# Fitting a nanobody to HxlR

How does a binder grip a surface that mixes charged side chains, exposed backbone and small nonpolar patches? This site on the transcriptional activator HxlR combines all three, across a proline-rich loop, its flanking strands and nearby helices. Covering nonpolar atoms is generally favorable, but polar groups that lose their water need new partners.

Target sequence: MRVCSEGFDEAFIDENRDMYAISFTQYILSGRWKHFILWYLREGPRRYSDIKKYLGGLSQGSLTKQLRELEQDGVIQREVYPEVPPRVEYSLTDRGKKLLPILEKMEAFGREYGG

Starting nanobody: QVQLQESGGGLVQAGGSLRLSCAASGGTSSIVIMAWFRQAPGKAREFAAGITTENGRTDYEDSVKGRFTISRDNAKNTMYLQMNSLKPEDTAVYYCAAVTLESLETGTGLDAYAYWGKGTQVTVSS

Folding the sequences together gives this model.
Amino acid sequence: MRVCSEGFDEAFIDENRDMYAISFTQYILSGRWKHFILWYLREGPRRYSDIKKYLGGLSQGSLTKQLRELEQDGVIQREVYPEVPPRVEYSLTDRGKKLLPILEKMEAFGREYGG
Amino acid sequence: QVQLQESGGGLVQAGGSLRLSCAASGGTSSIVIMAWFRQAPGKAREFAAGITTENGRTDYEDSVKGRFTISRDNAKNTMYLQMNSLKPEDTAVYYCAAVTLESLETGTGLDAYAYWGKGTQVTVSS
Repeated sequence: MRVCSEGFDEAFIDENRDMYAISFTQYILSGRWKHFILWYLREGPRRYSDIKKYLGGLSQGSLTKQLRELEQDGVIQREVYPEVPPRVEYSLTDRGKKLLPILEKMEAFGREYGG
Repeated sequence: QVQLQESGGGLVQAGGSLRLSCAASGGTSSIVIMAWFRQAPGKAREFAAGITTENGRTDYEDSVKGRFTISRDNAKNTMYLQMNSLKPEDTAVYYCAAVTLESLETGTGLDAYAYWGKGTQVTVSS
């Protein structure tokens, strides 16, 4: 799991525990692509190729980086099957599924205020 | 670069056993599948058995199920193929192959198996 508190001293973290908890969640969702990936996985496991197709504008190297970070944060998991051709699927973990209501609240805000 | 080296091939009588080894080196932390393929004279290279590095999930070609057992020693980055009840039809060059996370991005079908050993000959006499 990536360390969200890196770069903050202990006194700052202690004084701002509420905001640190929010920052932890924001860190997991950081960037342009992770919420798209998490939302796409809400319906079940997806192959790497299907995720790449869904995200059309994302390079292969960038998608791999996004997936590795989400996996490191414990919100997605990878299943590998040694078939020919190999089958690799990604799905939400139990922790990752708990992000879905958060994404729904973000959507509701965006629909009301984002134009 | 991932490098694969097979060993353990040889001549054996029908009904006998052999154990093949494949040692992996060079960038092995990204390997997600190791597998054995085989190629009989005049035939296409075909999948025999595969194993995942994370949780040890296996798959076998139907013709070898129950006779061959694939396994892996994670500490040594070495895959094994225990071949029992060998038949003359098992005569082939056996190749170790590997899939990495990166090769899944760039390859489709068999191209995802991006790393190959040089092969080891198994000959089963009747």

Numbering runs sequentially along each chain and follows no antibody scheme. Every structure and outcome here is a computer prediction, and none is measured in a laboratory. Each mutant is built from and compared with the current lead, the best design so far. At first this is the starting nanobody, which cannot be placed on the target with confidence.

## Mutant 1

Q: What happens with R57L and T58I in the binder's CDR2 loop, plus L110P in CDR3?

A: Predicted affinity falls. The mutations make CDR2 greasier and restrict the CDR3 backbone, but neither design has a reliable pose, so contacts cannot explain the loss. The start remains the current lead.

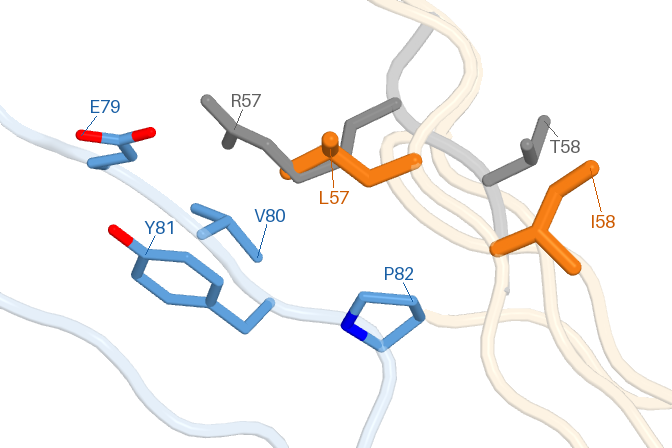
R57L and T58I near target Glu79, Val80, Tyr81 and Pro82, with old side chains gray, new ones orange and target residues blue. Throughout, dashed lines are the polar contacts of just the one model drawn; the text counts only contacts that most of the models share.

## Mutant 2

Q: How does R57L fare alongside E54K in CDR2 and Y113L in CDR3?

A: Again predicted affinity falls, and the set is dropped. One charge is reversed and two large side chains become leucines, but without a dependable complex the cause stays unknown.

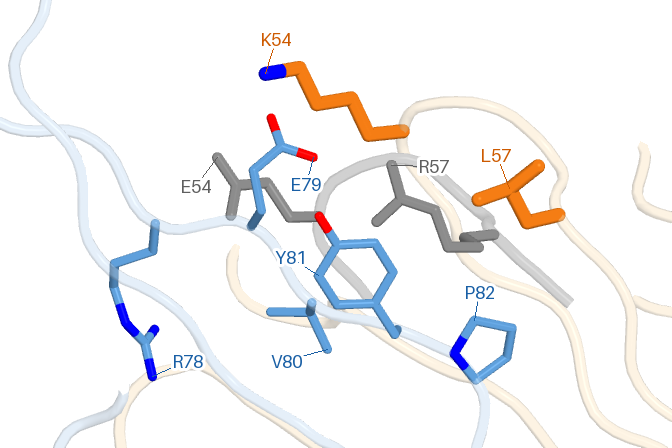
R57L and E54K beside the target stretch from Arg78 to Pro82.

## Mutant 3

Q: What does V32T alone do in CDR1?

A: Predicted affinity holds about level. Threonine keeps valine's branched shape while swapping a methyl for a hydroxyl. The binder's placement is still uncertain, and Val32 stays.

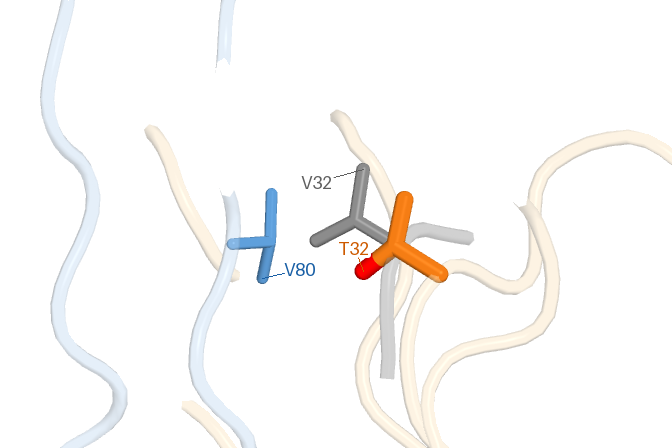
V32T near target Val80.

## Mutant 4

Q: What follows when D59N turns a CDR2 acid into an amide?

A: Predicted affinity rises sharply. A credible pose appears, in which binder Asn59 rests against target Pro82 and hydrogen bonds to its backbone. Proline's backbone offers only an acceptor, its carbonyl oxygen. Asparagine can donate to it while charged aspartate cannot, which plausibly explains the gain. This mutant becomes the current lead.

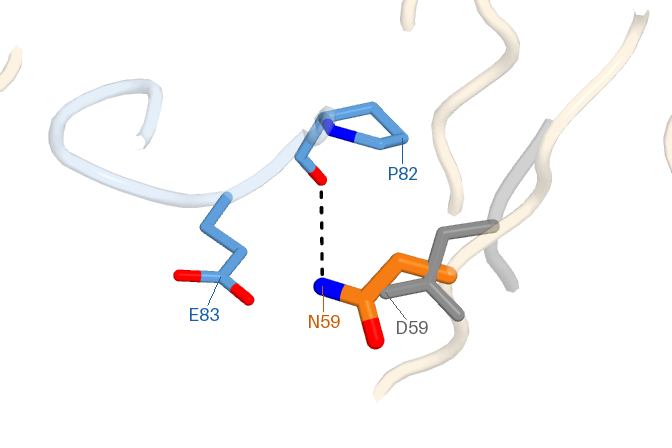
D59N with target Pro82 and Glu83.

## Mutant 5

Q: How does the design respond to a new acid in CDR3, T108D?

A: Its predicted affinity falls. Binder Thr108 has no lasting contact, whereas Asp108 forms a salt bridge to target Arg47 and hydrogen bonds to Ser49 and the Val88 backbone. However, the pose shifts: binder Ile33 trades target Val80 and Pro82 for Val84, which binder Phe37 no longer reaches. The lost packing may outweigh the polar gains. The current lead is unchanged.

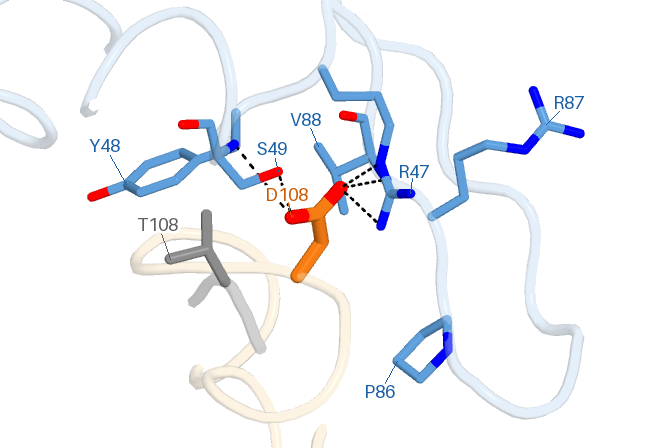
T108D near target Arg47, Ser49, Arg87 and Val88, with the old binder laid onto the new pose.

## Mutant 6

Q: What if T108D comes with T52N in CDR2 and S103T and D111G in CDR3?

A: Predicted affinity rises, and all four mutations carry forward. Binder Thr52 lies against target Val80 and Pro82, while Asn52 hydrogen bonds to the Val80 backbone. The other three positions make no steady contact before or after. Elsewhere, binder Glu105 gains a hydrogen bond to target Tyr90, and binder Arg57 loses its bond to the target Val80 backbone. Asn52 is a plausible contributor, but its effect is not isolated.

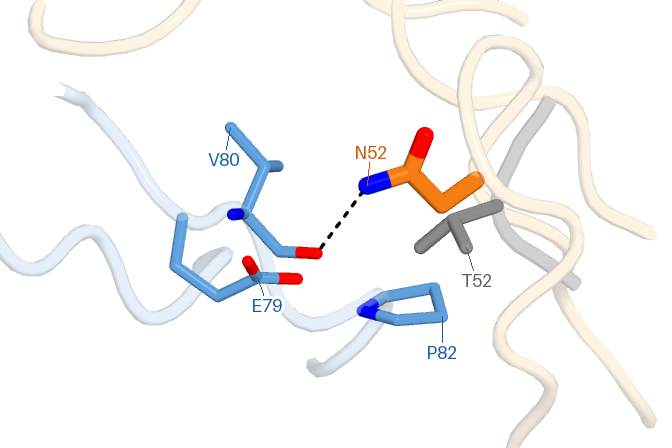
T52N with target Glu79, Val80 and Pro82.

## Mutant 7

Q: What comes of the CDR2 reversions N52T and N59D, together with G107S and Y113F in CDR3?

A: A steep fall in predicted affinity. Binder positions 52, 59 and 113 lose their hydrogen bonds to the backbone of target Val80, Pro82 and Glu83, respectively, though all still touch the target. Binder Ser107 has no steady partner. This suggests that packing alone replaces those bonds poorly. None of the mutations is kept.

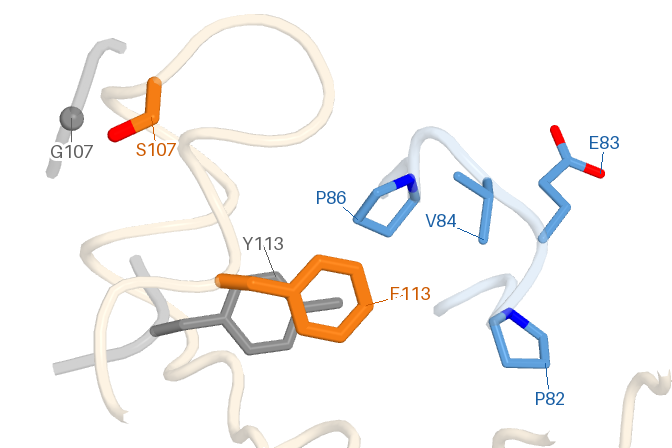
Y113F and G107S with target Pro82, Glu83, Val84 and Pro86.

## Mutant 8

Q: What is the effect of V32F, I51R, E105K and Y113E, spread over all three CDRs?

A: Predicted affinity falls heavily, and the mutant is discarded with its pose uncertain. In the current lead, Glu105 hydrogen bonds to target Thr64 and Tyr90, and binder Tyr113 covers target Val84 and Pro86. Lysine cannot accept those bonds, and glutamate seems ill suited to that nonpolar patch. Binder Val32 and Ile51 only graze the target, though their larger replacements could also interfere.

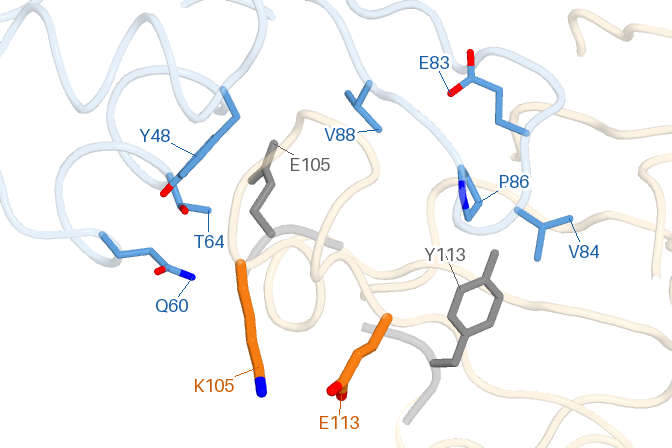
E105K and Y113E with target Tyr48, Gln60, Thr64, Val84 and Pro86.

## Mutant 9

Q: Where do L101K, T106A and Y113T, all in CDR3, take the design?

A: Predicted affinity falls a long way, and no reliable pose remains. Binder Leu101 sits against target Arg68, where lysine might be repelled, while binder Thr106 merely brushes target Gln60. Threonine at binder position 113 is probably too short to reach the target loop as tyrosine does. The current lead stands.

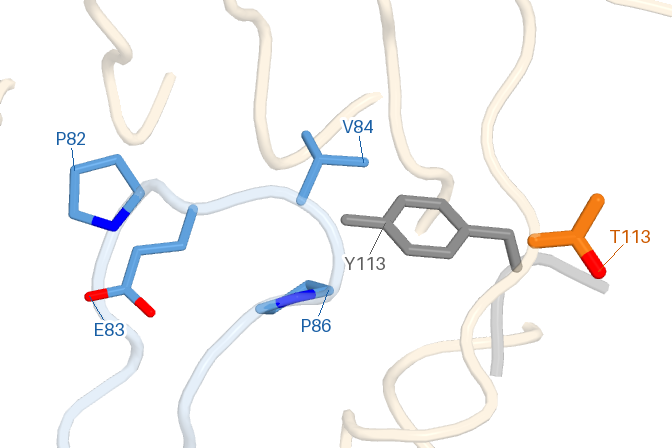
Y113T beside target Pro82, Glu83, Val84 and Pro86.

## Mutant 10

Q: How about G50N in CDR2 with E102Y, L104Y and E105R in CDR3?

A: The fall in predicted affinity is large, and the binder loses its defined placement. Binder Leu104 nestles among target Val80, Pro86 and Val88, where tyrosine may not fit, and E105R removes the acceptor for target Thor64 and Tyr90. G50N adds bulk near target Pro82, while binder Glu102 has no steady contact to lose. Blame cannot be divided, and all four are dropped.

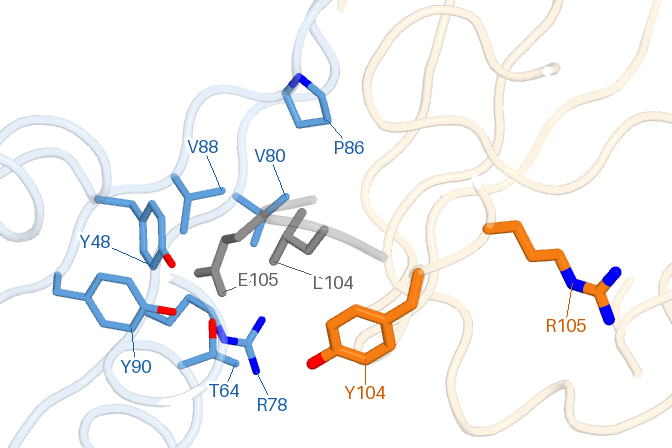
L104Y and E105R laid onto the earlier design's pose, near target Tyr48, Thr64, Val80, Pro86, Val88 and Tyr90.

## Mutant 11

Q: What do N52F and R57K in CDR2 do when joined by L110N in CDR3?

A: Predicted affinity falls sharply, leaving no trustworthy pose. Phenylalanine cannot reproduce binder Asn52's bond to the target Val80 backbone. The other mutations alter binder Arg57, which pairs with target Glu79, and binder Leu110, which touches target Val84. Any of these could contribute, and the current lead stays.

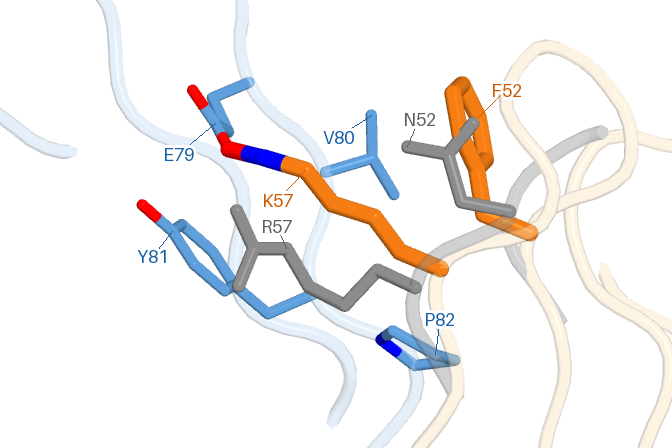
R57K and N52F along target Glu79 to Pro82.

## Mutant 12

Q: What does a larger nonpolar side chain, V99F, do in CDR3?

A: Predicted affinity falls. Binder Val99 only skims target Pro86, while Phe99 presses against target Val80, Pro86 and Val88. Yet binder Leu104 loses its own hold on Val80 and Pro86, and the binder Leu101 backbone loses its bond to target Arg68. The ring seems to compete with a neighbor for surface already covered. Val99 is retained.

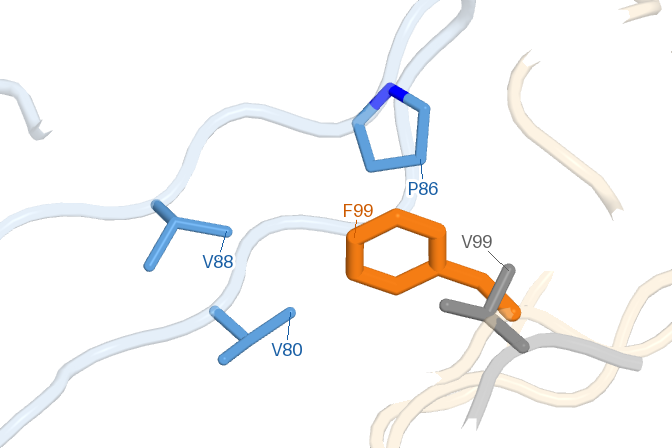
V99F with target Val80, Pro86 and Val88.

## Mutant 13

Q: How does N55S in CDR2 combine with T106K and Y113F in CDR3?

A: The result is a fall in predicted affinity. Binder Ser55 preserves the hydrogen bond to target Glu79, and binder Lys106 gives up only a faint contact with target Gln60. Binder Phe113 still covers target Val84 and Pro86 but lacks the hydroxyl that bonds to the Glu83 backbone, a likely though unproven cause. The mutant is set aside.

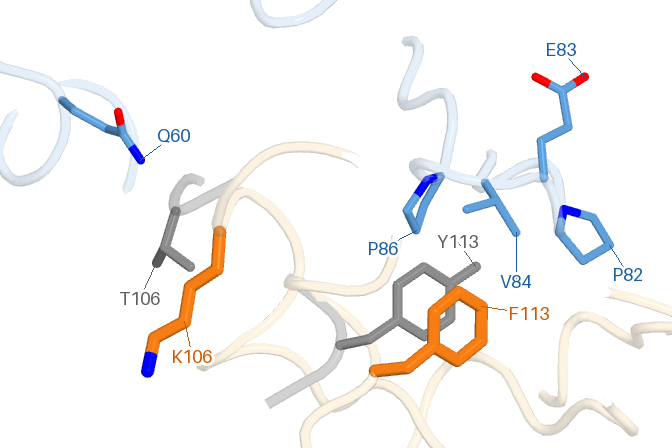
Y113F and T106K with target Gln60, Glu83, Val84 and Pro86.

## Mutant 14

Q: What happens when CDR3 takes T100D, G107S and L110R?

A: Predicted affinity rises, making this the current lead. The mutated residues' own contacts do not explain it: binder Asp100 and Ser107 have no steady partner, and Arg110 only brushes target Pro85, whereas leucine lies against target Val84.

The benefit may be indirect. Binder Val32 and Val99 settle onto target Val80 and Pro86, respectively, and binder Asn52 gains a hydrogen bond to target Glu79, although the binder's backbone bonds to target Arg68 and Gln60 disappear.

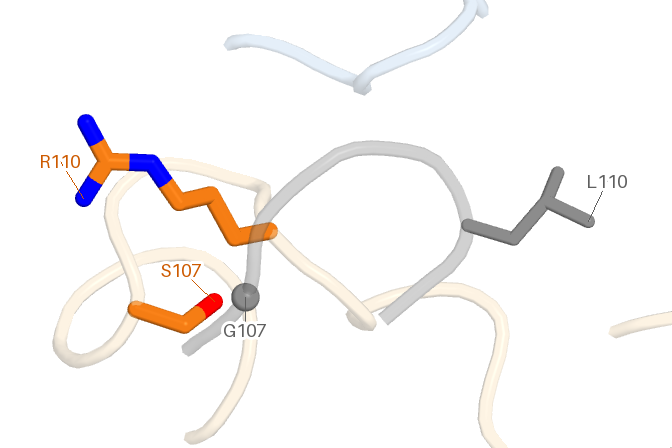
L110R and G107S, with the old binder laid onto the new pose and no target residue close enough to draw.

## Mutant 15

Q: What does R57K do on its own in CDR2?

A: Predicted affinity hardly moves. Binder Arg57 forms a salt bridge with target Glu79 and lies along Tyr81 and Pro82, while lysine makes only glancing contact. The arginine's interactions therefore appear dispensable, at least while the positive charge remains. The current lead keeps Arg57.

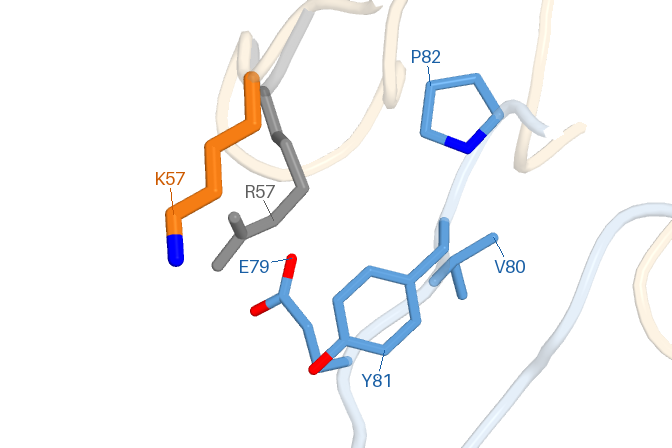
R57K near target Glu79, Val80, Tyr81 and Pro82.

## Mutant 16

Q: And if R57K is accompanied by N52Y in CDR2 and G109L and Y113M in CDR3?

A: Predicted affinity falls steeply, and the pose becomes unreliable. The mutations remove the side chains that bond to the backbone of target Val80 and Glu83, and put leucine where binder Gly109 skirts target Pro85 and Pro86. Since R57K alone is about neutral, the other three are likelier causes. None carries forward.

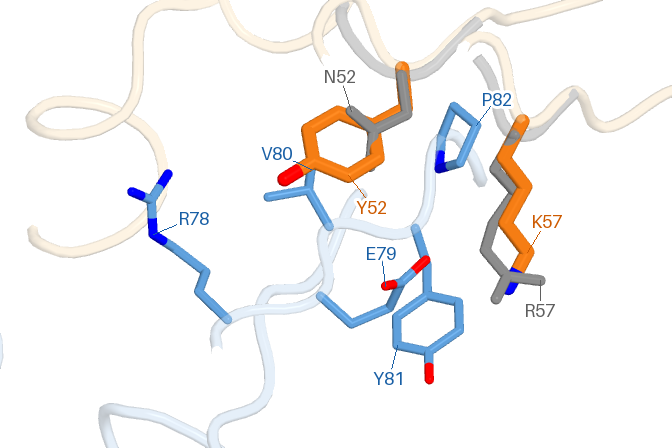
R57K and N52Y beside target Arg78 to Pro82.

## Mutant 17

Q: How do L104I, E105F and Y113F in CDR3 compare with the current lead?

A: They bring a large fall in predicted affinity. Binder Phe105 still touches target Tyr48 but forfeits glutamate's salt bridge to Arg68 and hydrogen bond to Tyr90. Binder Phe113 loses the bond to target Glu83, and binder Ile104 no longer reaches target Arg87. Binder Asp108, which in the current lead engages target Arg47 and Ser49, loses those bonds too. Nonpolar contact apparently cannot replace this polar network, and the mutant is dropped.

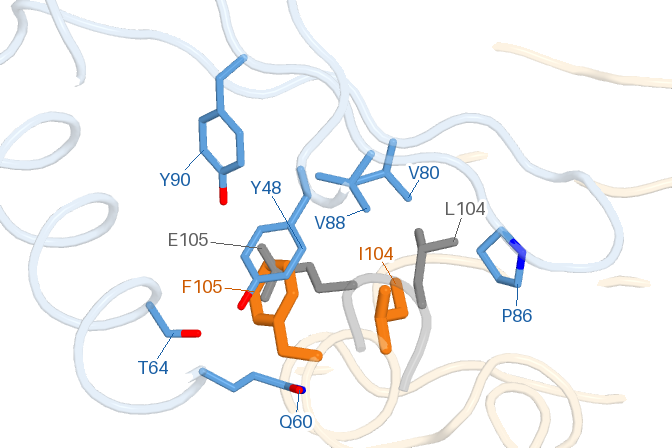
E105F and L104I with target Tyr48, Thr64, Pro86, Val88 and Tyr90.

## Mutant 18

Q: What results from E54D in CDR2 with L104I, R110L and Y113T in CDR3?

A: Predicted affinity falls far below the current lead's. Shortening binder Glu54 breaks its salt bridge to target Arg78, and binder Thr113 keeps none of tyrosine's contacts. Binder Ile104 again misses target Arg87. Binder Leu110 does rest on target Pro85, but this seems too little to compensate, and the mutations are not kept.

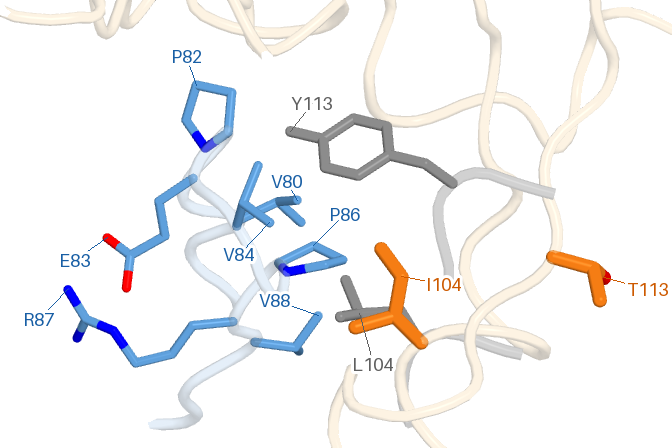
L104I and Y113T with target Glu83, Val84, Pro86, Arg87 and Val88.

## What this target wants

The best design is mutant 14, with a confidently modelled interface and predicted affinity far above the start. It carries T52N, D59N, T100D, S103T, G107S, T108D, L110R and D111G.

Final sequence: QVQLQESGGGLVQAGGSLRLSCAASGGTSSIVIMAWFRQAPGKAREFAAGINTENGRTNYEDSVKGRFTISRDNAKNTMYLQMNSLKPEDTAVYYCAAVDLETLETSDGRGAYAYWGKGTQVTVSS

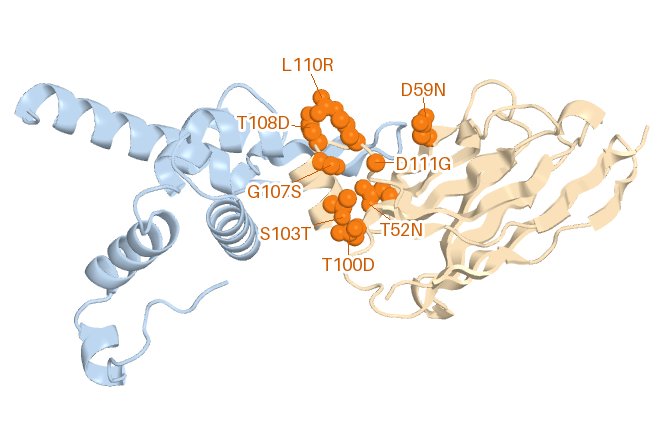
The final complex, with the target pale blue, the binder pale orange and side chains that differ from the start as orange spheres.

Above all, the predictions favor side chains that hydrogen bond to the target's exposed backbone. The clearest case is binder Asn59 at target Pro82, whose benefit is seen alone. Binder Asn52 at target Val80 and binder Tyr113 at target Glu83 fit the same pattern, although their evidence comes from combined mutations.

Around these bonds, the favored design covers target Val80, Pro82, Val84, Pro86 and Val88 with binder Val32, Ile33, Val99, Leu104, the Tyr113 ring and framework Phe37 and Phe47. Binder acids Glu54, Glu105 and Asp108 meet target Arg78, Arg68 and Arg47, respectively, though Asp108 lowers predicted affinity when introduced alone. Binder position 57 accepts arginine or lysine.

The predictions disfavor aspartate at binder position 59, phenylalanine at 99, and combinations that replace Asn52, Glu105 or Tyr113. They also argue against adding a contact at the cost of packing that neighboring residues already provide.